Q: What surface does this binder cover on its target, a molybdate ABC transporter substrate-binding protein from Streptomyces?

The target sequence: QGTARPLWISQVVAAVPDGAPAPALDSVDALRAALTSATGIAYSTGPSGTALLDLLDRLGLAETLADRLVQAPPGVPAGSLLSSGRADLAFQQLSELMDLPGVTVLGPLPGDTAITSVFGAAVLASTTEPDRARAALDLLAGDEASKLAAARGMEPVER

The starting 65-residue minibinder: SEKQLKVFSDVGIALLFRSNSGKFRIMTPEDAEDFGKNMRRDLLKLLRRRLGPIDMSEEEIDELF

Predicted starting complex, target first:
């Protein structure tokens, strides 16, 4: 119930297996070429997966690529499908892909195809320890948490 | 997972998610697939260090993720 506090901005990135050719992603045309050249495209059960599918619809590629889409199971990063050979292109939040062995991150999506999310926090109205909850929120909004978020590829919403 | 999100709710915190210009919602387990379990683990360890009695060891936090 408390006031929502925006904390971190996160972007979806594309990734390929280590050693694989790295397609360009610096324009929408380059993104189209990368998608249509892929034989397996990994995506998540989370909002990044929904956003990817919506993007494919906007690009007119949903039917063309339907048989190439491989959804990672819940709890499995989409990039693990690159390591297992089930996909040759993957999309998920940078924080989910950057720590995976055998995965090379290519970068965010170009221009108006970018997929951006904001993570936040609030104190629950149901808490029995509101002073502790407020202290926790302050810590999440503080410098230590911001450094942790930056190390995971997120940016603070404001400073 | 619901278990991981429950640990935050136990300290009185709802984690929230929104797309670009959307409105915040309480993070579901599906939303959490994109928040990063390493990030969630790091944040829980930070809260444990700074607030004291979160009723979990660092090993128990690691086991959760």
């Amino acid at each position: 119930q408390g006031t929502a506090r925006p904390l971190w901005i996160s972007q979806v990135v594309a990734a390929v297996p280590d050693g694989a050719p790295a397609p360009a992603l610096d324009s929408v045309d380059a993104l189209r070429a990368a998608l249509t050249s892929a034989t397996g495209i990994a995506y998540s059960t989370g909002p990044s997966g929904t956003a990817l599918l919506d993007l494919l619809d906007r690009l007119g590629l949903a039917e063309t690529l339907a048989d190439r889409l491989v959804q990672a199971p819940p709890g499995v990063p989409a990039g693990s499908l690159l390591s297992s050979g089930r996909a040759d292109l993957a999309f998920q939040q940078l924080s989910e892909l950057m720590d995976l062995p055998g995965v090379t991150v290519l970068g965010p999506l170009p221009g108006d195809t970018a997929i951006t999310s904001v993570f936040g926090a609030a104190v629950l109205a149901s808490t029995t320890e509101p002073d502790r909850a407020r202290a926790a929120l302050d810590l999440l909004a503080g410098d230590e948490a911001s450094k942790l978020a930056a190390a995971r590829g997120m940016e603070p919403v404001e400073r | 997972s619901e278990k991981q999100l429950k640990v935050f709710s136990d300290v009185g915190i709802a984690l929230l998610f929104r797309s670009n210009s959307g409105k915040f919602r309480i993070m579901t387990p599906e939303d959490a697939e994109d928040f990063g379990k390493n990030m969630r683990r790091d944040l829980l360890k930070l809260l444990r260090r700074r607030l004291g009695p979160i009723d979990m060891s660092e090993e128990e936090i690691d086991e959760l993720f």

A: A binder strand pairs with the target's backbone between T116 and L124. The binder's second helix sits by target P47 and S48, and its third lies across a largely nonpolar patch that includes target W8, L139, L140 and L148. All structures and binding effects here are computed, not measured. Each candidate adds binder mutations to the parent, the best design so far.

Q: Weaker or stronger: the binder with G12V+F17M?

A: Weaker, by prediction. The valine keeps the backbone hydrogen bond to target L124 and adds packing against T127 and A133. In the strand, however, methionine misses target S117, which the phenyl ring reaches, and binder N20 loses its hold on target T116. The ring may help seat the strand.

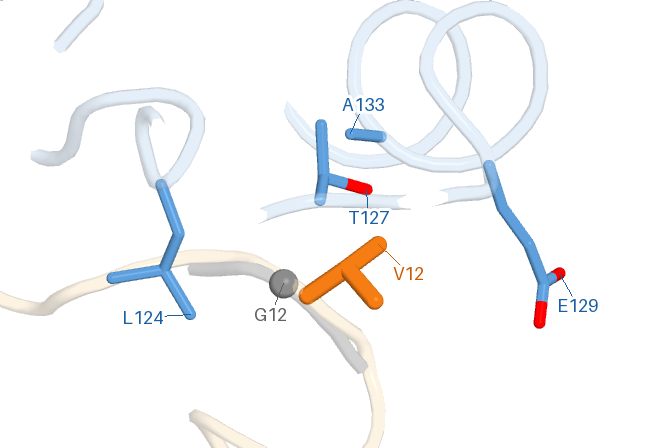
G12V beside target L124, T127 and A133, with the old side chain gray, the new one orange and target residues blue. These views use one predicted model apiece and draw its polar contacts as dashes; the text goes by what most predictions agree on, which may be fewer bonds.

Q: Is binding diminished in the E30D+D34L+P53R candidate?

A: Yes, predicted binding is diminished. Binder D34, in the second helix, hydrogen-bonds to target S48 and Q92, which leucine's side chain cannot do. That loss plausibly outweighs the new arginine's salt bridge to target E129, especially with the like-charged R132 close by. Binder position 30 stays peripheral.

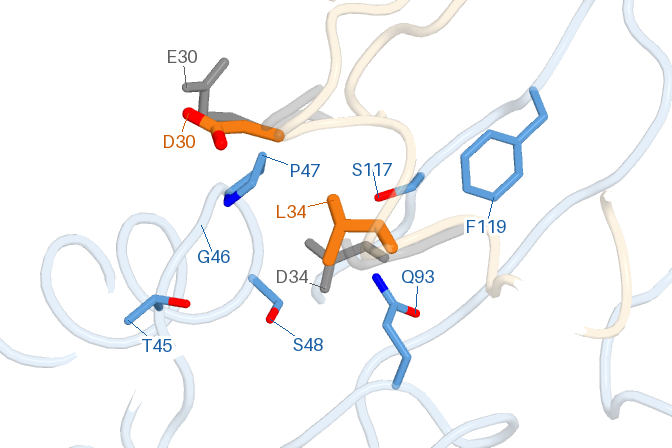
D34L and E30D with target G46, P47, S48 and Q93.

Q: Does R18K+E33I+F35M favor or disfavor binding?

A: It is predicted to do neither. Lysine preserves the strand's backbone bond to target V118. Isoleucine gives up hydrogen bonds to target G75 and Q92, suggesting these are dispensable, while methionine keeps target W8 and F119 but loses M154. The starting design remains the parent.

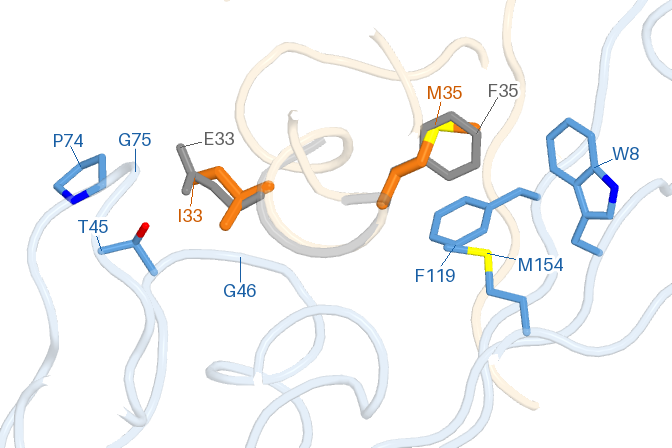
F35M and E33I with target W8, G46, P74, F119 and M154.

Q: Good or bad for binding: F35I+D42G+L51P?

A: Bad, as modelled. Isoleucine loses target W8 and M154, glycine removes a salt bridge to target R152, and proline abandons target A135, A136 and L139. Glycine and proline may also unsettle the third helix, so the blame cannot be assigned to one mutation.

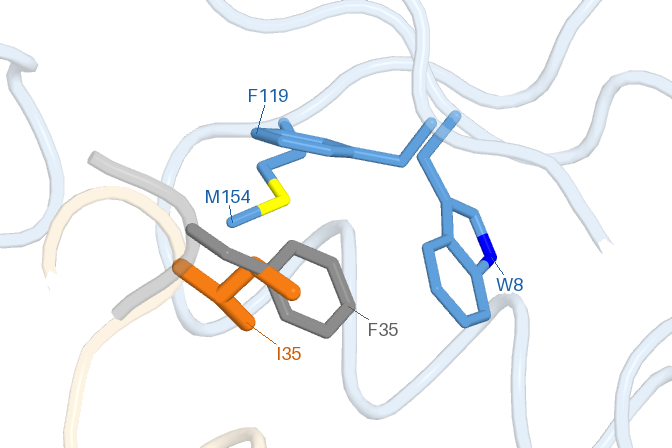
F35I beside target W8, F119 and M154.

Q: Is the L43I+L51A candidate predicted to bind more strongly?

A: No, it appears comparable, and the parent stays. In the third helix, isoleucine meets the same target residues as leucine: W8, L140 and A145. Alanine only grazes target L139, which suggests that the broader packing of binder L51 is not essential.

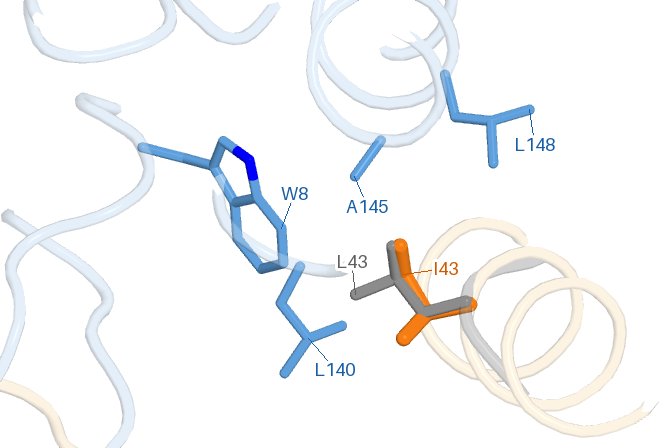
L43I with target W8, L140, A145 and L148.

Q: Does E33K+F35L+M39E make the binder weaker or stronger?

A: Weaker, in the prediction. Binder M39 lies against target W8, L148 and A149. Glutamate leaves that nonpolar patch and, although it hydrogen-bonds to target S95, ends up near the negatively charged E96, a likely cost. Meanwhile the leucine loses target W8, and the lysine loses the bonds to target G75 and Q92.

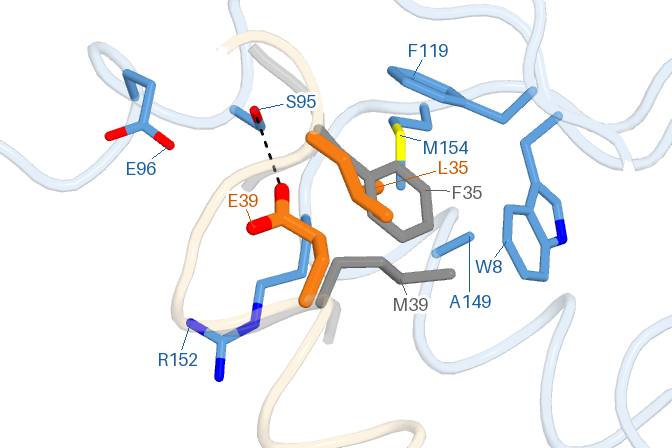
M39E and F35L among target W8, S95, E96, F119 and R152.

Q: Is binding diminished with L16N+F17Y?

A: No, it is predicted to be enhanced, and this candidate becomes the parent. Both mutations are in the strand. Tyrosine retains the ring's packing against target P47, S117 and F119 and adds a hydrogen bond to S117. Asparagine loses target A121 but keeps the backbone bond to G120. The added hydroxyl is a reasonable explanation, though it is not tested alone.

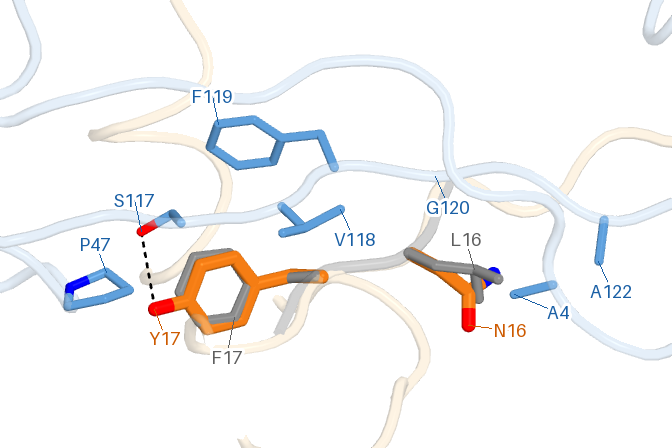
L16N and F17Y with target A4, P47, S117, F119 and G120.

Q: Would N38D+R50K+P53V favor or disfavor binding?

A: It favors binding in the model, and all three mutations pass into the parent. Aspartate turns a third-helix contact with target R152 into a salt bridge, despite the nearby negative charge of target D99. Valine rests against target R132, which proline only brushes, and lysine preserves the bridge to target E144. Either new interaction could contribute.

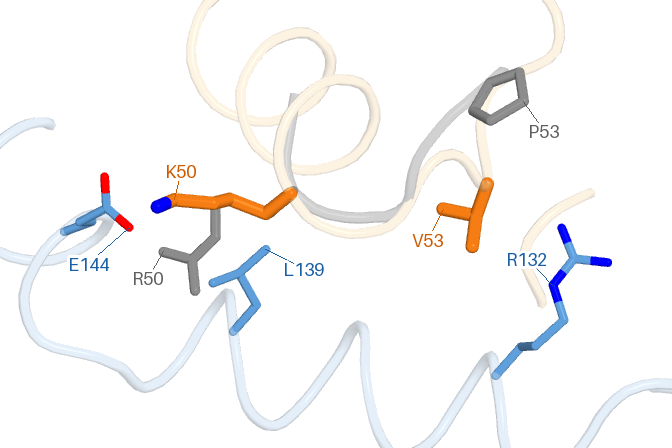
R50K and P53V beside target R132, L139 and E144.

Q: Is N16E+F35M good or bad for binding?

A: The prediction is bad. Glutamate retains the strand's backbone bond but loses the hydrogen bond to target Q1 and the packing against G120. Methionine keeps target F119 and gains W8 while giving up Q93, E96 and M154. Thinner contact at either site may be responsible.

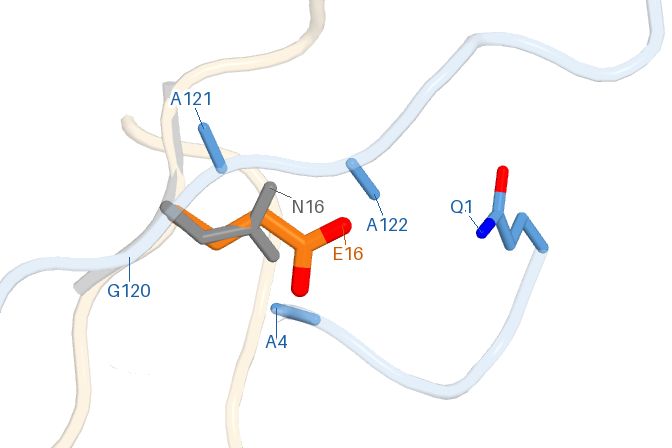
N16E near target Q1, A4 and G120.

Q: Is the D34Y+L47S candidate predicted to bind more strongly?

A: No, it appears to bind far more weakly. Tyrosine bonds to target Q93 but forfeits the aspartate's hydrogen bonds to S44, S48 and Q92. Serine largely vacates the leucine's place against target A136, L139 and L140. A polar anchor and a hydrophobic one seem to go together.

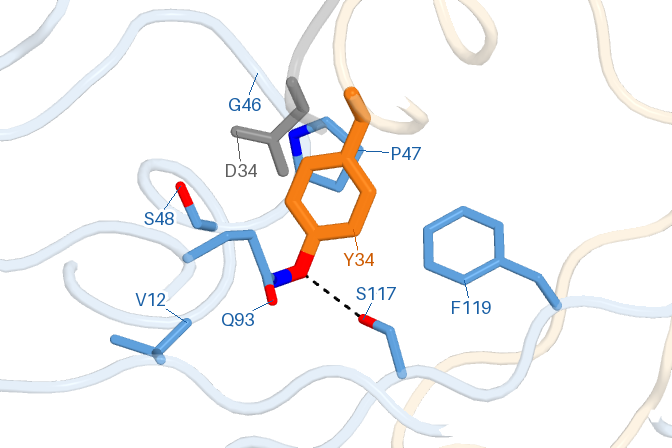
D34Y with target P47, S48, Q93 and F119.

Q: Weaker or stronger: the binder with E30L+L47M?

A: Neither, by prediction, so the parent is unchanged. Leucine finds target P74 from a previously marginal position. Methionine loses target A136 but still covers L139 and L140, suggesting that another long nonpolar side chain can serve at binder position 47.

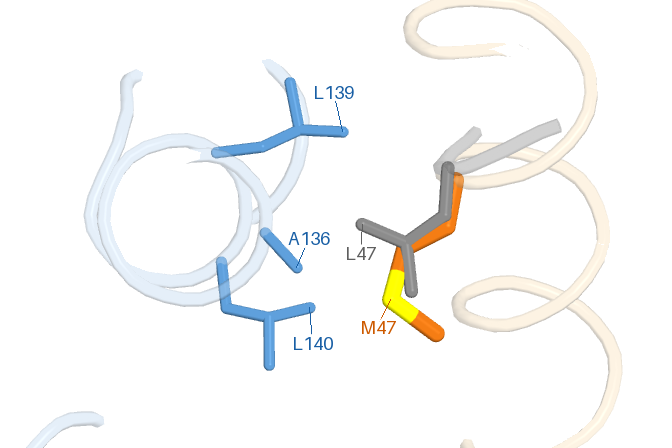
L47M beside target A136, L139 and L140.

Q: Does N20T+F24R+K50R diminish binding?

A: Yes, computed binding falls. Binder F24 reaches from a loop onto target A4, P6, V118 and G120, a nonpolar surface that arginine scarcely engages. That looks like the main cost, since threonine keeps the backbone bond to target T116 and binder R50 still pairs with target E144.

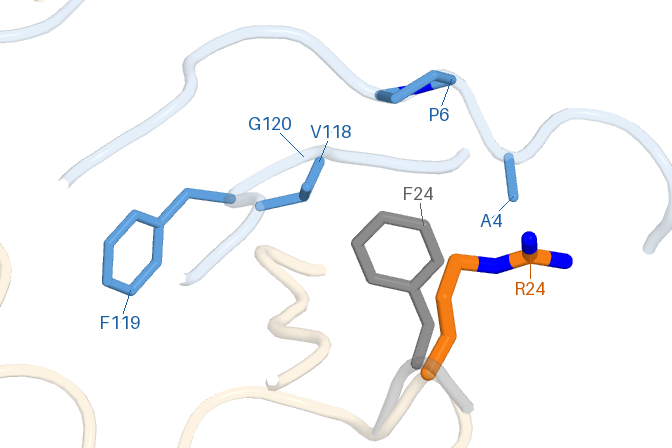
F24R with target A4, P6, V118 and G120.

Q: Does S9D+N16K+L51A favor or disfavor binding?

A: It is expected to disfavor binding. Aspartate, in the first helix, gains contact with target L124, but lysine keeps only the backbone bond to target G120, losing Q1 and A4. Alanine comes away from the target. Because L51A is tolerated alongside L43I, suspicion falls more on the other two mutations.

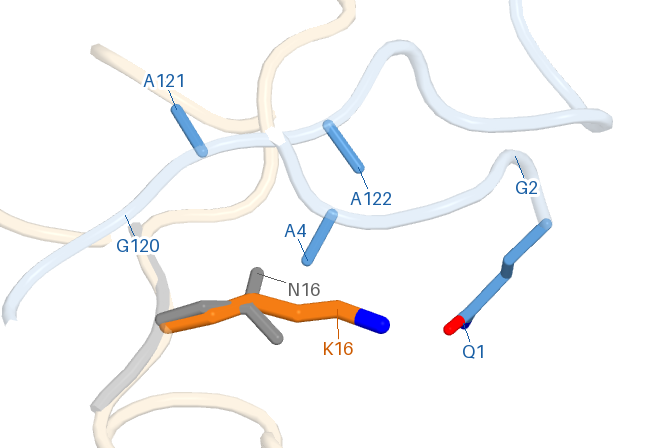
N16K near target Q1, A4 and G120.

Q: Good or bad for binding: G12T+M39L?

A: Bad, according to the prediction. Threonine adds a hydrogen bond from its loop to target T127. Leucine keeps most of the methionine's neighbors but misses target W8, perhaps because its shorter, branched chain cannot extend to the ring.

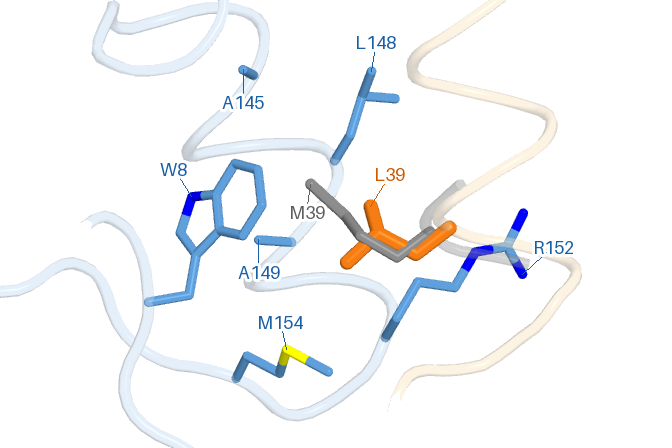
M39L among target W8, L148, A149, R152 and M154.

Q: Is E30D+L43I+G52A predicted to strengthen binding?

A: No, it appears comparable and is not carried forward. Isoleucine again preserves contact with target W8 and L140. Binder positions 30 and 52 have little or no contact with the target before or after.

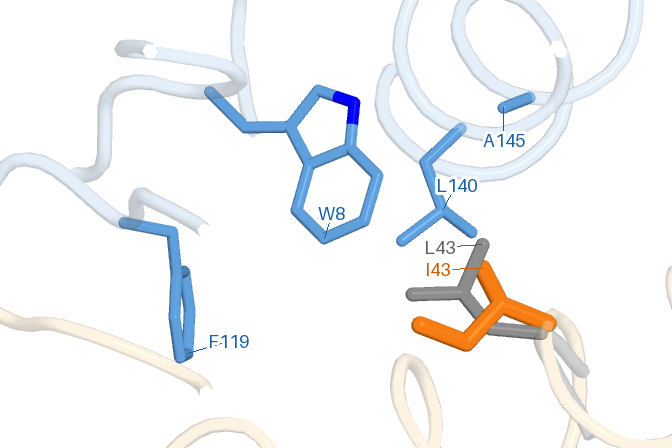
L43I beside target W8, F119, L140 and A145.

Q: Is the binder weaker or stronger with D38W+D42Y+L47V?

A: Far weaker, as modelled. Both aromatic residues lean on target L148, but they replace aspartates that form salt bridges with target R152. Valine also falls short of the leucine's packing against target A136, L139 and L140. Added bulk apparently cannot make up for the lost charge pairing and reach.

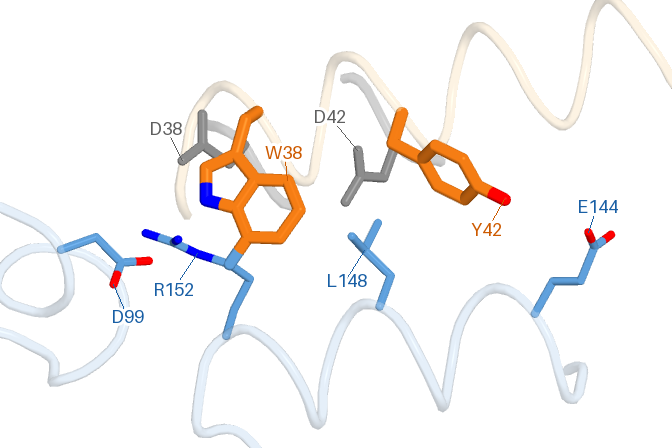
D38W and D42Y with target D99, E144, L148 and R152.

Q: Is binding diminished in the S9A+V11A+F35L candidate?

A: No, predicted binding is enhanced, and this is the new parent. Leucine keeps target F119 and M154 and exchanges the polar Q93 and E96 for W8, plausibly a better match. The first-helix alanines remain at the fringe. F35L also appears in the unfavorable candidate containing M39E, so context may matter, and the contacts do not settle which mutation helps.

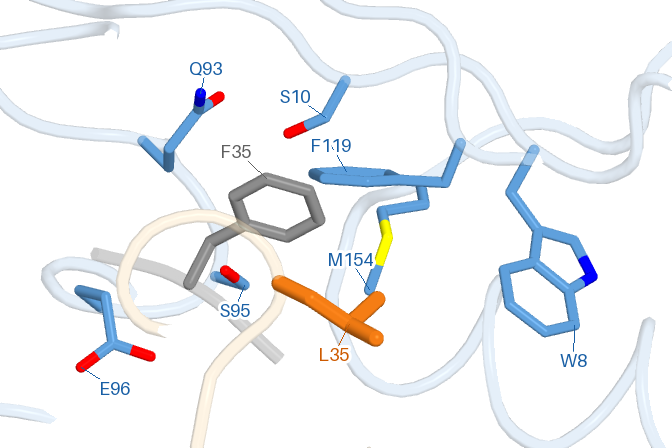
F35L among target W8, Q93, E96, F119 and M154.

Q: Does I13V+M39I favor or disfavor binding?

A: It disfavors binding in the model. In the strand, the smaller valine only skims target A136 and L137, where isoleucine sits firmly. M39I loses target W8, as M39E and M39L do. This suggests that methionine's reach matters, although each replacement comes with other mutations.

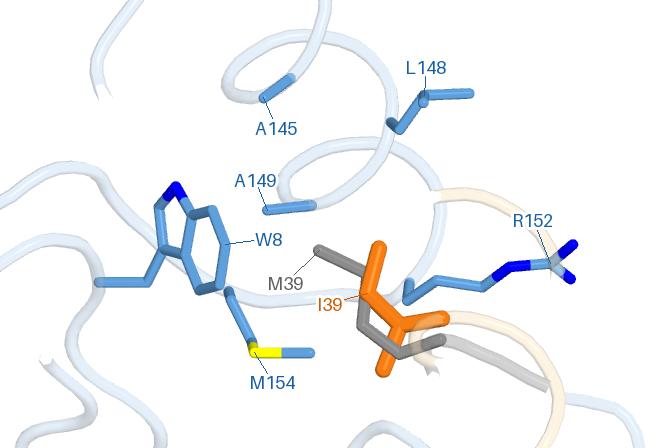
M39I with target W8, L148, A149, R152 and M154.

Q: Good or bad for binding: A11E+D31N+L43F?

A: Very bad, by prediction. Glutamate gains a salt bridge to target R132, asparagine keeps target P47, and phenylalanine adds target A145 and L148 to the leucine's contacts. None of that explains the drop. Binder Y17 does lose its bond and packing with target S117, so the larger ring at binder position 43 may be shifting the fit.

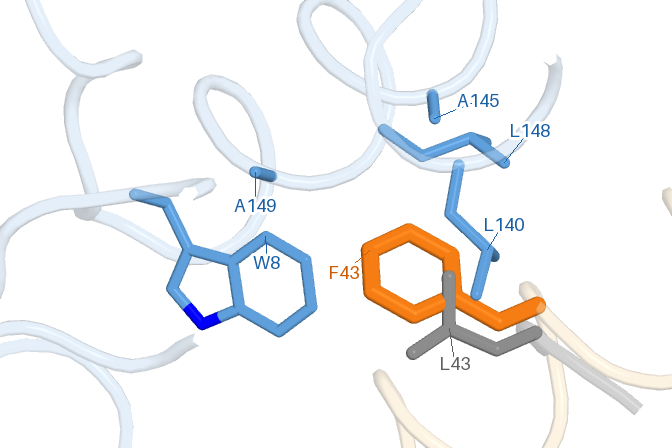
L43F beside target W8, L140, A145 and L148.

Q: Which design is best overall?

A: The one carrying S9A+V11A+L16N+F17Y+F35L+N38D+R50K+P53V. It is predicted to bind far better than the starting design, and its interface is modelled with confidence.

Its sequence: SEKQLKVFADAGIALNYRSNSGKFRIMTPEDAEDLGKDMRRDLLKLLRRKLGVIDMSEEEIDELF

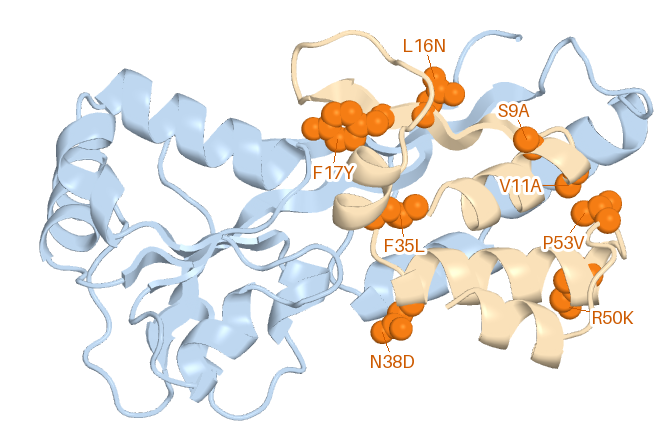
The whole final complex, with the target pale blue, the binder pale orange and side chains that differ from the start as orange spheres.

Q: What does this target want from a binder?

A: The predictions favor a strand held by backbone bonds from binder positions 12, 14, 16, 18 and 20. Around it, they favor binder I13 against target A136 and L137, a neutral asparagine at 16, a tyrosine at 17 bonding to target S117, and binder F24 covering target P6 and V118.

In the helices, they favor binder D34 hydrogen-bonding to target S48, aspartates at 38 and 42 beside target R152, and a positive residue at 50 facing target E144. Binder L35, M39 and a leucine or isoleucine at 43 surround target W8, while leucine or methionine at 47 covers target L140.

They argue against bulky replacements for those aspartates, charge at binder positions 16, 24 or 39, branching at 39, shorter side chains at 13 or 47, and possibly a ring at 43. These preferences are all inferred from mutations made in combination.